# Swapping side chains in a minibinder against a universal stress protein

The target is a universal stress protein from a Peptococcaceae bacterium.

Target sequence: MFHKILVATDGSENALRAARFALELWRLQPEAKVALIHVYSVTPYTSVPPEAPFLPSLEKFIEEKSRQILDNTAKILQEAGVKVETITAEGEPGRVICDYAKKHGYDHIVIGARGSGLAELLFGSVAEKVVHLASCPVAVVK

Starting binder sequence: SNLPEDILEKIKELLEEMLRLLKENAKKFSNPEEIALEAVKQMYEKYPGVDINVINRILKEARKELQQ

Co-folded model of the target and the binder:
Amino acid sequence: MFHKILVATDGSENALRAARFALELWRLQPEAKVALIHVYSVTPYTSVPPEAPFLPSLEKFIEEKSRQILDNTAKILQEAGVKVETITAEGEPGRVICDYAKKHGYDHIVIGARGSGLAELLFGSVAEKVVHLASCPVAVVK
Amino acid sequence: SNLPEDILEKIKELLEEMLRLLKENAKKFSNPEEIALEAVKQMYEKYPGVDINVINRILKEARKELQQ
Repeated sequence: MFHKILVATDGSENALRAARFALELWRLQPEAKVALIHVYSVTPYTSVPPEAPFLPSLEKFIEEKSRQILDNTAKILQEAGVKVETITAEGEPGRVICDYAKKHGYDHIVIGARGSGLAELLFGSVAEKVVHLASCPVAVVK
Repeated sequence: SNLPEDILEKIKELLEEMLRLLKENAKKFSNPEEIALEAVKQMYEKYPGVDINVINRILKEARKELQQ
């Protein structure tokens, strides 16, 4: 039984397939709550020296693009009649996704098996980290 | 294609282009924020299939390289 579904998206084709899978879950249980989350990062990862100055205009631009990714992905669900919540958050994607799901009582996470290959090489597998950290079932969509 | 080789080559391409843009923008702007922001906008426009998080990481790597 799935009552609150959190879908992680990076705007990639795999993330769009994950959103379509969540739509199918919702069709089986139309009372389910569906949310989309996109995590963006403006702060350097802790292992990188903070040589660059703080760039508030860049942070705002990145946040605006995060919102745009969410809105575009949400259209798939909204056009099918789902009342979808959208969440933009800053931080390390795997940890933020799992912490958000736990804090707000999500009972399922849906995520693409791979993001872009570029993202996986640079940041590692978000899906793998979510599977390891989650306190609820995770659907990894190919 | 070979996924790891194609991905590494794409990262190299993105890094080289970011470096070029940062150097060109430094001729137009003196403010580091303007130099970086304009380069990120240019990259995002040129590579619309690339996640903004990837572009931001490439910016950081390029800035580190310029400090050398």

All structures and binding outcomes here are computed predictions, and none has been measured.

## K41→Y

Binder K41, in helix 2, rests against target F61, and this mutant makes it a tyrosine. Set against the starting design, its predicted affinity comes out behind.

The mutant cannot be placed reliably on the target, so there are no new contacts to read. A rigid ring may fit beside F61 less easily than a flexible lysine. The starting sequence remains the working design.

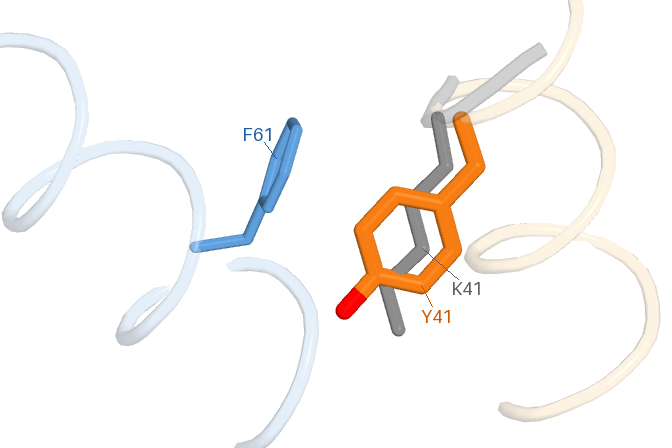
K41→Y beside target F61, with the old side chain gray, the new one orange and the target blue. The close-ups each come from a single predicted structure, whose polar contacts are dashed; the discussion ignores those that don't recur across predictions.

## L8→T, L14→F, I52→L and R63→K

In binder helix 1, L8 touches target L121 and L14 grazes target L118. In helix 3, I52 sits against target F61, I62 and K65, while R63 brushes target L55. With all four swapped, the mutant is predicted to bind worse.

Again no dependable arrangement of the complex emerges, and the blame cannot be assigned to one swap. All four are dropped.

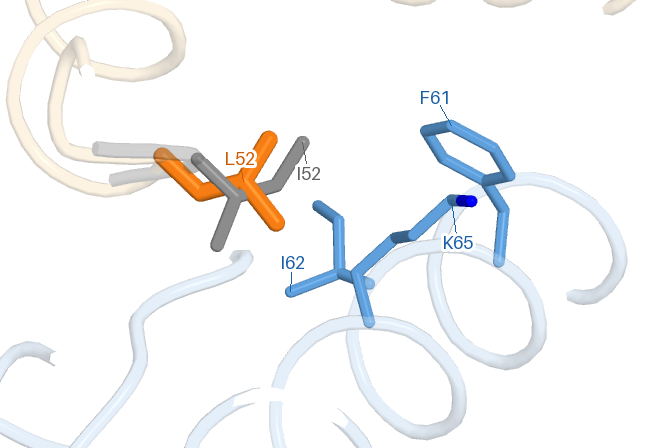
I52→L with target F61, I62 and K65.

## I52→Q

Here binder I52, the neighbor of target F61, I62 and K65, changes alone. When you put glutamine there, predicted affinity falls.

The mutant's position on the target is uncertain. A polar amide is probably a poor partner for a patch made of an aromatic ring, an isoleucine and the hydrocarbon stem of a lysine. I52 stays.

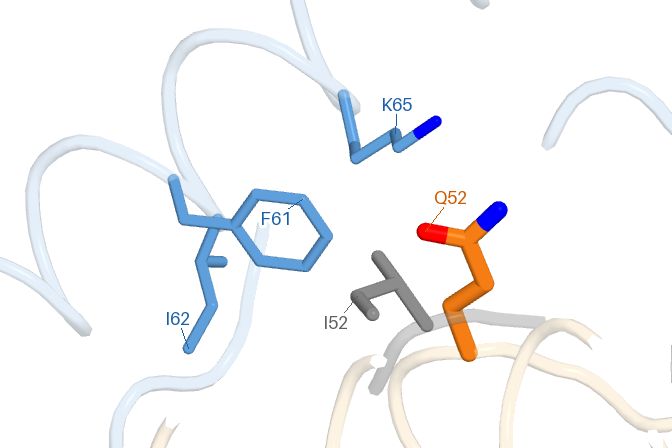
I52→Q with target F61, I62 and K65.

## K60→H

Binder K60, in helix 3, leans on P44 in a target loop. Introduced into this binder, K60→H is a predicted improvement for binding.

Histidine keeps the P44 contact and adds a hydrogen bond to the backbone of target V42. Elsewhere, binder L3 meets target L121. Loops often leave backbone groups exposed, and a compact polar ring may suit this one because it can bond to them while lying against proline. H60 joins the working design.

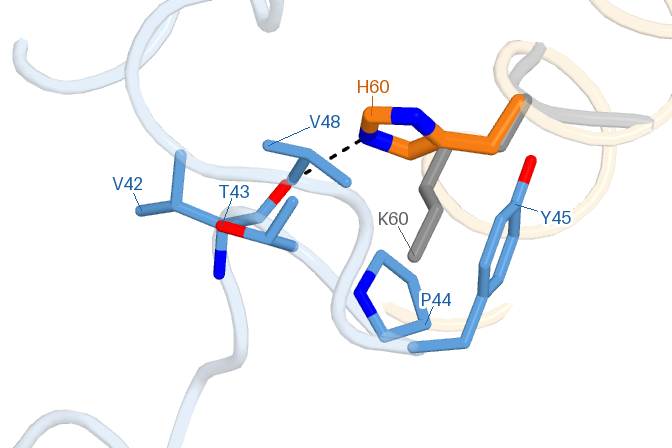
K60→H near target V42, P44 and Y45.

## Y44→I

Binder Y44, in helix 2, lies against target K65. In the Y44→I mutant, modelled recognition of the target is poorer than in the working design.

Isoleucine touches both F61 and K65 on the target, but binder L37 loses target S57 and binder I52 loses target F61. The new contact may come at the price of unsettling its neighbors. Y44 is retained.

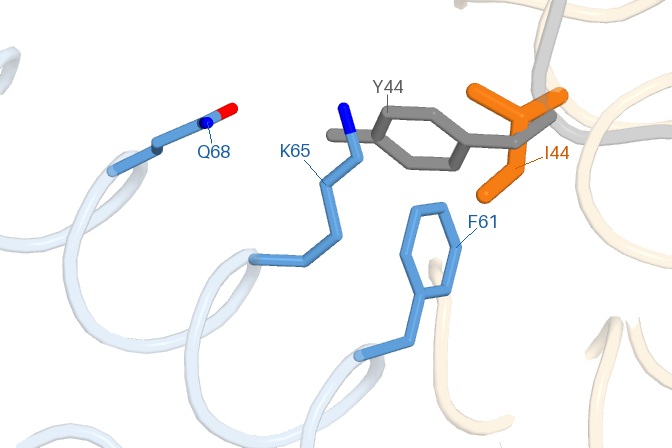
Y44→I with target F61, K65 and Q68.

## R63→Q

Binder R63, late in helix 3, only skims target P53 and L55. The computed affinity of the R63→Q mutant comes out about even with the working design.

Glutamine skims target Y45 instead. Binder Y44 gains target F61, while binder L3 loses target L121. Position 63 seems too peripheral to matter much, and the swap is not kept.

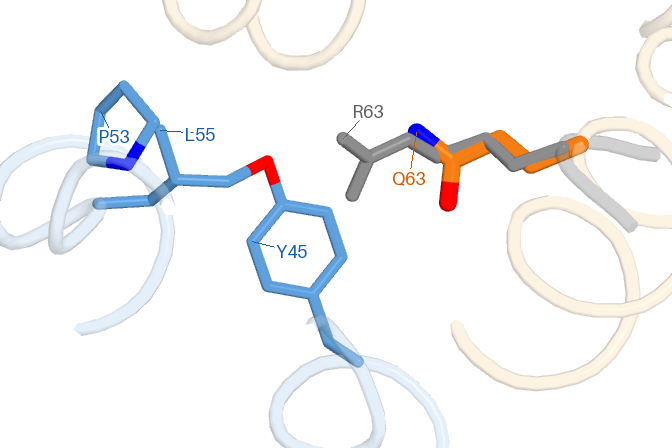
R63→Q near target Y45, P53 and L55.

## E33→D

Binder E33, early in helix 2, touches target L55, P56 and S57, and hydrogen-bonds to the backbone and side chain of S57. The E33→D mutant is predicted to bind the target far better.

Aspartate preserves all of this and adds a hydrogen bond to the backbone of target L58. These residues begin a target helix, where backbone NH groups lack partners, so the shorter acid probably caps that helix more neatly. Binder D51 also ceases to crowd the like-charged target D10, which may help, and binder L3 leaves target L121. D33 is carried forward.

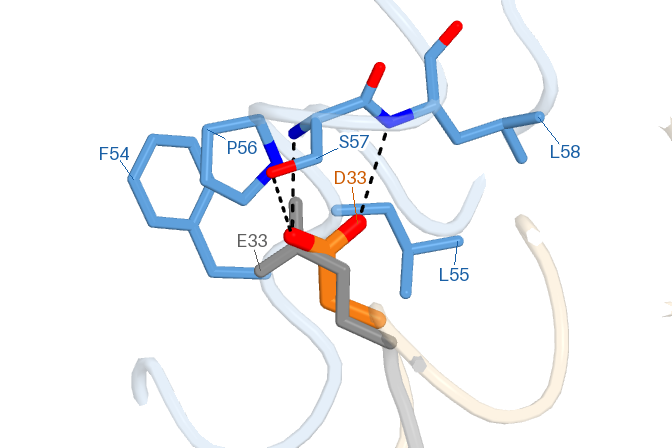
E33→D with target L55, P56, S57 and L58.

## L3→Y

Binder L3, at the start of helix 1, now has no consistent target partner. When you put tyrosine there, predicted affinity roughly holds.

Tyrosine finds no partner either, which probably explains the indifference. The working design keeps L3.

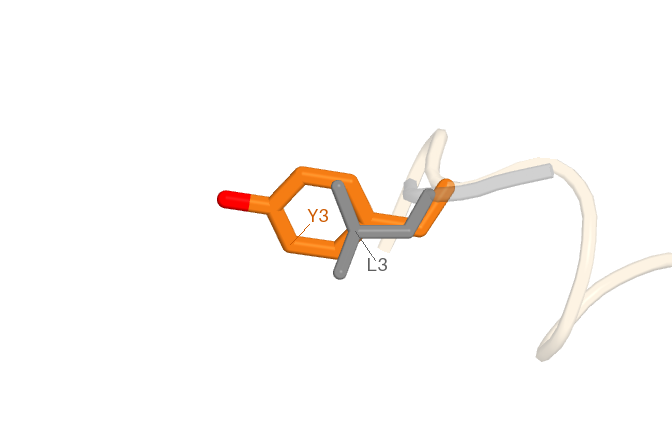
L3→Y, with no target residue near enough to draw.

## K64→E

Binder K64, in helix 3, makes no lasting contact with the target. K64→E is an essentially neutral change for predicted binding.

Glutamate also stays unengaged. Even a charge reversal seems to count for little outside the interface, and it is not adopted.

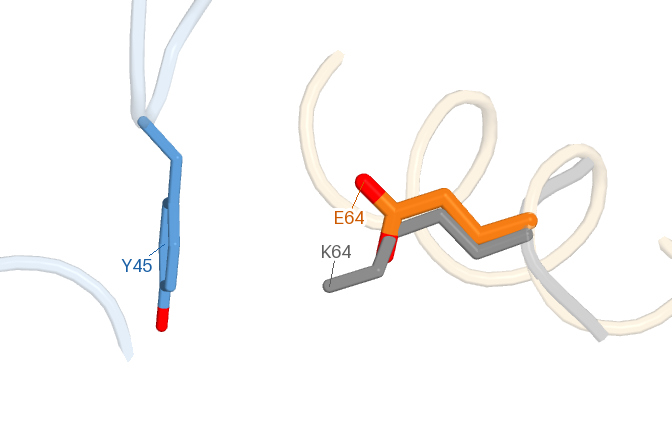
K64→E with target Y45.

## I52→D

Binder I52 still nestles among target F61, I62 and K65. With aspartate in its place, predicted recognition is poorer than in the working design.

Aspartate trades those partners for a hydrogen bond to target H38 and contact with target I69. Binder Y44 picks up target F61, and binder D51 again approaches the negative target D10. As with glutamine, the likely cost is lost hydrophobic packing, which the new bond does not appear to repay. The swap is discarded.

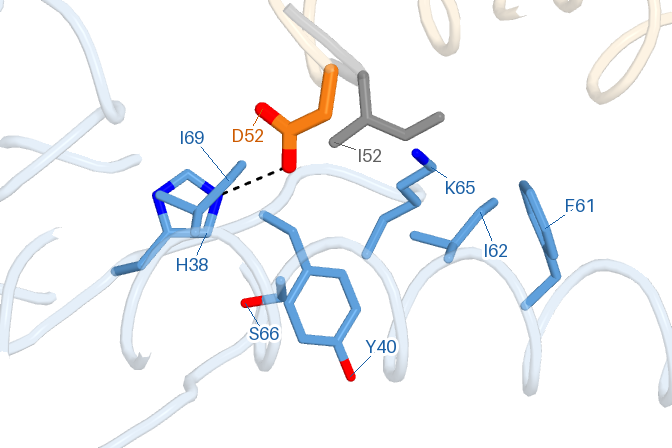
I52→D among target H38, F61, I62, K65 and I69.

## P48→K, I52→L, N53→S and N56→S

Binder P48 sits in a loop without a regular partner, and I52 covers the target's F61 patch. In helix 3, N53 hydrogen-bonds to the target backbone at V39 and S41 and touches target Y40 and F123. Binder N56 bonds to the S41 backbone and touches target I62. Set against the working design, this mutant's predicted affinity comes out behind.

Binder K48 stays free and L52 keeps the patch. S53 retains only target F123, while S56 bonds to the target backbone at S41 and V42 but loses I62. Binder A36 gains target L55, and binder D51 nears target D10. The serines may be too short to fill this site, though no swap is isolated. None is kept.

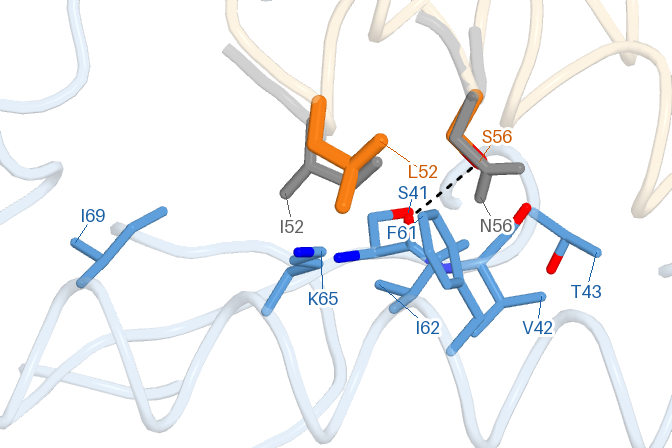
N56→S and I52→L with target S41, V42, F61, I62 and K65.

## I7→L, L14→W, P32→W and R57→F

In binder helix 1, I7 touches target G117, L118 and L121, and L14 grazes L118. P32, in helix 2, brushes target L55. R57, in helix 3, lies on target L122 and F123 and bonds to the L122 backbone. The combined mutant is expected to bind worse.

Binder W14 settles on target L118, W32 on target P53 and L55, and F57 adds target P44 but forfeits the hydrogen bond. Binder positions 7 and 11 lose target L121, V50 loses target L118, and I52 loses target F61. The added bulk plausibly disturbs existing packing, and the working design is unchanged.

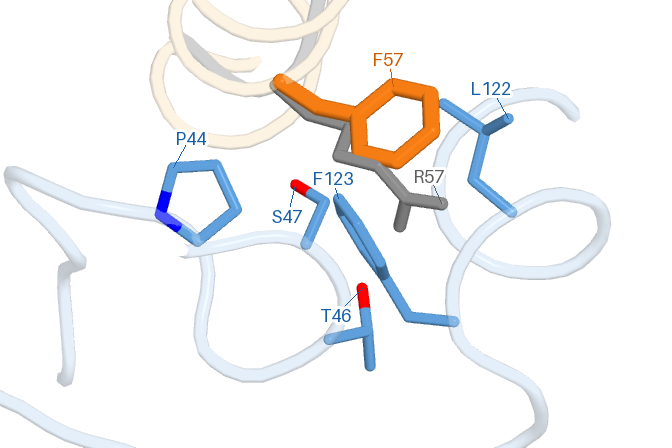
R57→F with target P44, L122 and F123.

## N53→M

Binder N53 bonds to the target backbone at V39 and S41 while touching target Y40 and F123. When you put methionine there, computed affinity more or less holds.

The hydrogen bonds vanish and binder I52 loses target I62, but methionine lies against target Y40, S41 and F123. Its flexible, nonpolar chain may make up the difference through packing. N53 stays.

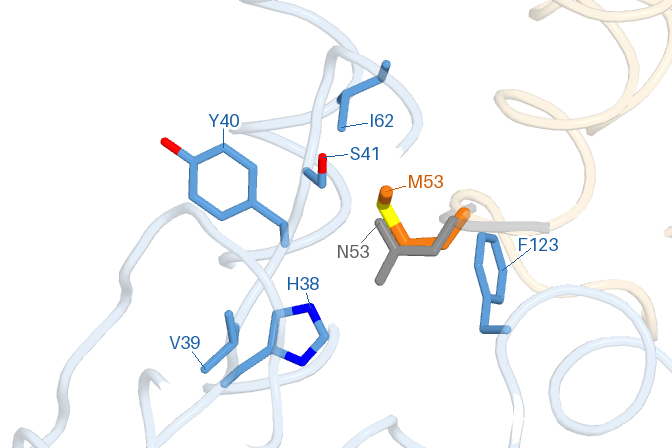
N53→M with target V39, Y40, S41 and F123.

## L8→F, A36→S, D51→E and L59→H

Binder L8 touches target L121. A36 in helix 2 and L59 in helix 3 graze target L58, and binder loop residue D51 skims target D10 and I69. Introduced together, the swaps are an improvement for predicted binding.

F8 keeps target L121, S36 meets target L55, and H59 brushes target L55 and L58. E51 hydrogen-bonds to target S116, despite lying near the like-charged D10. Glutamate's longer reach may help, but the gain belongs to the group. All four enter the working design.

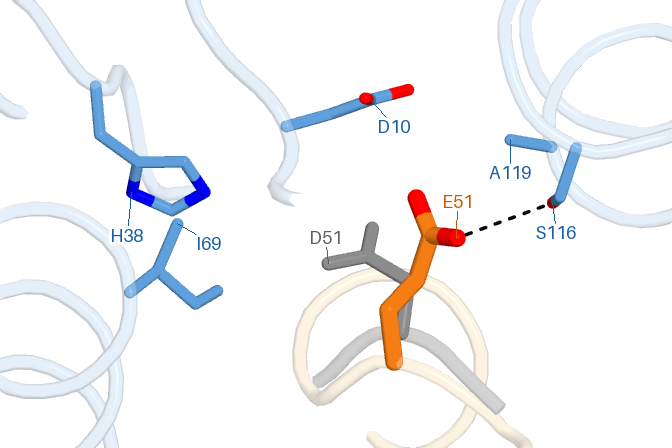
D51→E near target D10, I69 and S116.

## I7→L, L37→M, V54→S and R57→E

Binder I7 touches target G117, L118 and L121, and L37 in helix 2 touches target S57, L58 and F61. In helix 3, V54 meets target L118, A119 and L122, while R57 lies on target P44, L122 and F123 and bonds to the L122 backbone. In this mutant, predicted recognition is far poorer than in the working design.

L7 keeps its partners, but M37 loses target F61, S54 loses target A119 and L122, and binder K10 leaves target L118. E57 keeps its packing and exchanges the L122 bond for bonds to target T46 and the Y45 backbone. Thinner cover on both hydrophobic patches is a plausible cause, though the swaps cannot be separated. All are dropped.

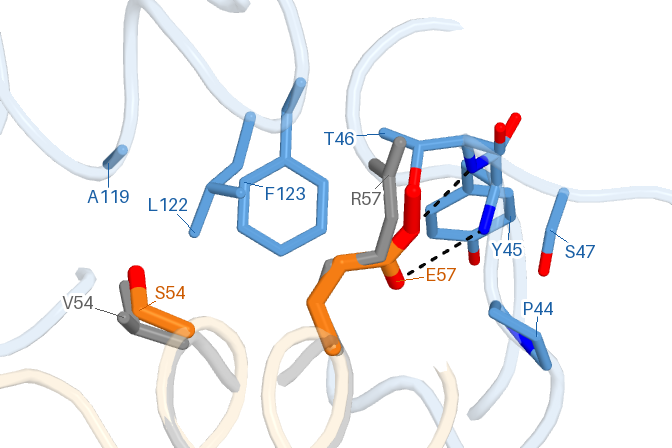
R57→E and V54→S with target Y45, T46, A119, L122 and F123.

## I7→T

Binder I7, against target G117, L118 and L121, now changes alone to threonine. The mutant's predicted affinity comes out about even with the working design.

Threonine loses G117 but keeps both leucines. It is branched like isoleucine, and its methyl group may supply enough packing. I7 remains.

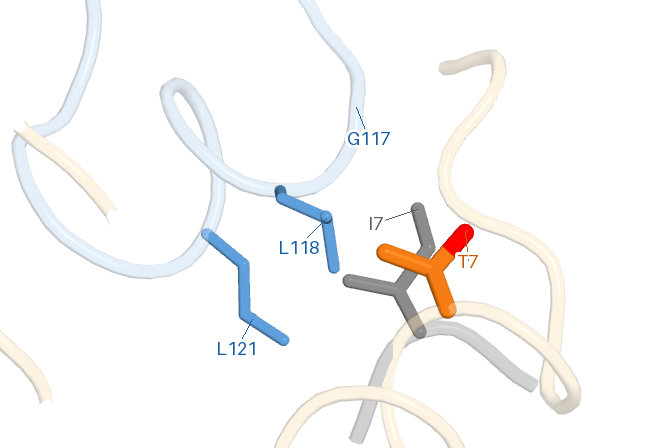
I7→T with target G117, L118 and L121.

## N53→L

Binder N53, with its backbone bonds and its contacts to target Y40 and F123, becomes leucine. This mutant is predicted to bind the target worse.

Leucine touches only Y40. Lost hydrogen bonds cannot be the whole story, because methionine loses them too. Branched leucine probably fails to compensate because it does not reach F123 as well. The working design keeps N53.

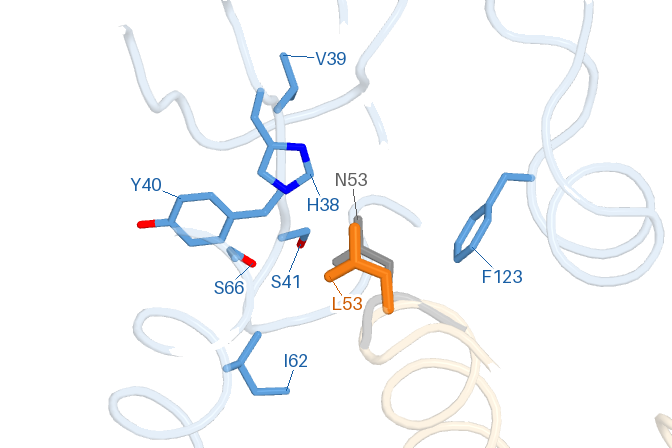
N53→L with target V39, Y40, S41 and F123.

## I11→V

Binder I11, in helix 1, rests on target L118 and L122. When you put valine there, predicted affinity stays about level.

The shorter side chain only grazes target L118, L121 and L122. The contacts do not explain why this looser fit costs so little. The swap is not carried forward.

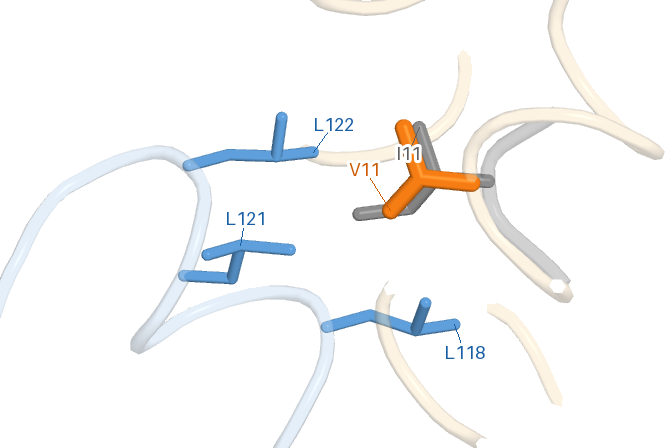
I11→V with target L118, L121 and L122.

## The resulting design

The best design carries L8→F, E33→D, A36→S, D51→E, L59→H and K60→H. It is predicted to bind far better than the starting design, and its interface is modelled with confidence.

Final sequence: SNLPEDIFEKIKELLEEMLRLLKENAKKFSNPDEISLEAVKQMYEKYPGVEINVINRIHHEARKELQQ

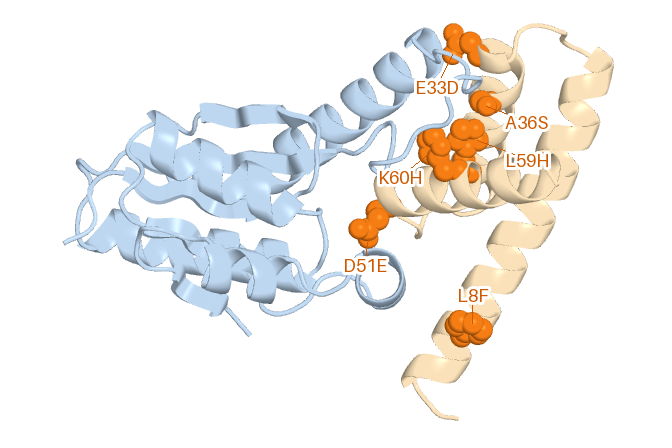
The whole final complex, with the target pale blue, the binder pale orange and side chains that differ from the start as orange spheres.

## What this target wants

The predictions favor nonpolar cover over two target patches. Binder L37, V40 and I52 meet the surface around target L58, F61 and I62, flanked by binder K41 and Y44. Binder I7, F8, I11, V50 and V54 meet target L118, L121 and L122, where positions 7 and 11 each tolerate a somewhat smaller side chain.

They also favor polar groups that reach exposed target backbone. Aspartate at binder position 33, facing the start of a target helix, gives the largest predicted gain, and histidine at 60 helps beside target P44. Binder N53, N56 and R57 supply further backbone bonds, although methionine, which still spans target Y40 and F123, can stand in at 53. Binder F8, S36, E51 and H59 are supported only as a set.

On the binder, the predictions argue against glutamine or aspartate at 52, tyrosine at 41, isoleucine at 44 and leucine at 53. More tentatively, they disfavor combinations that shrink 53, 54 or 56 to serine, or that add bulky rings at the expense of existing packing.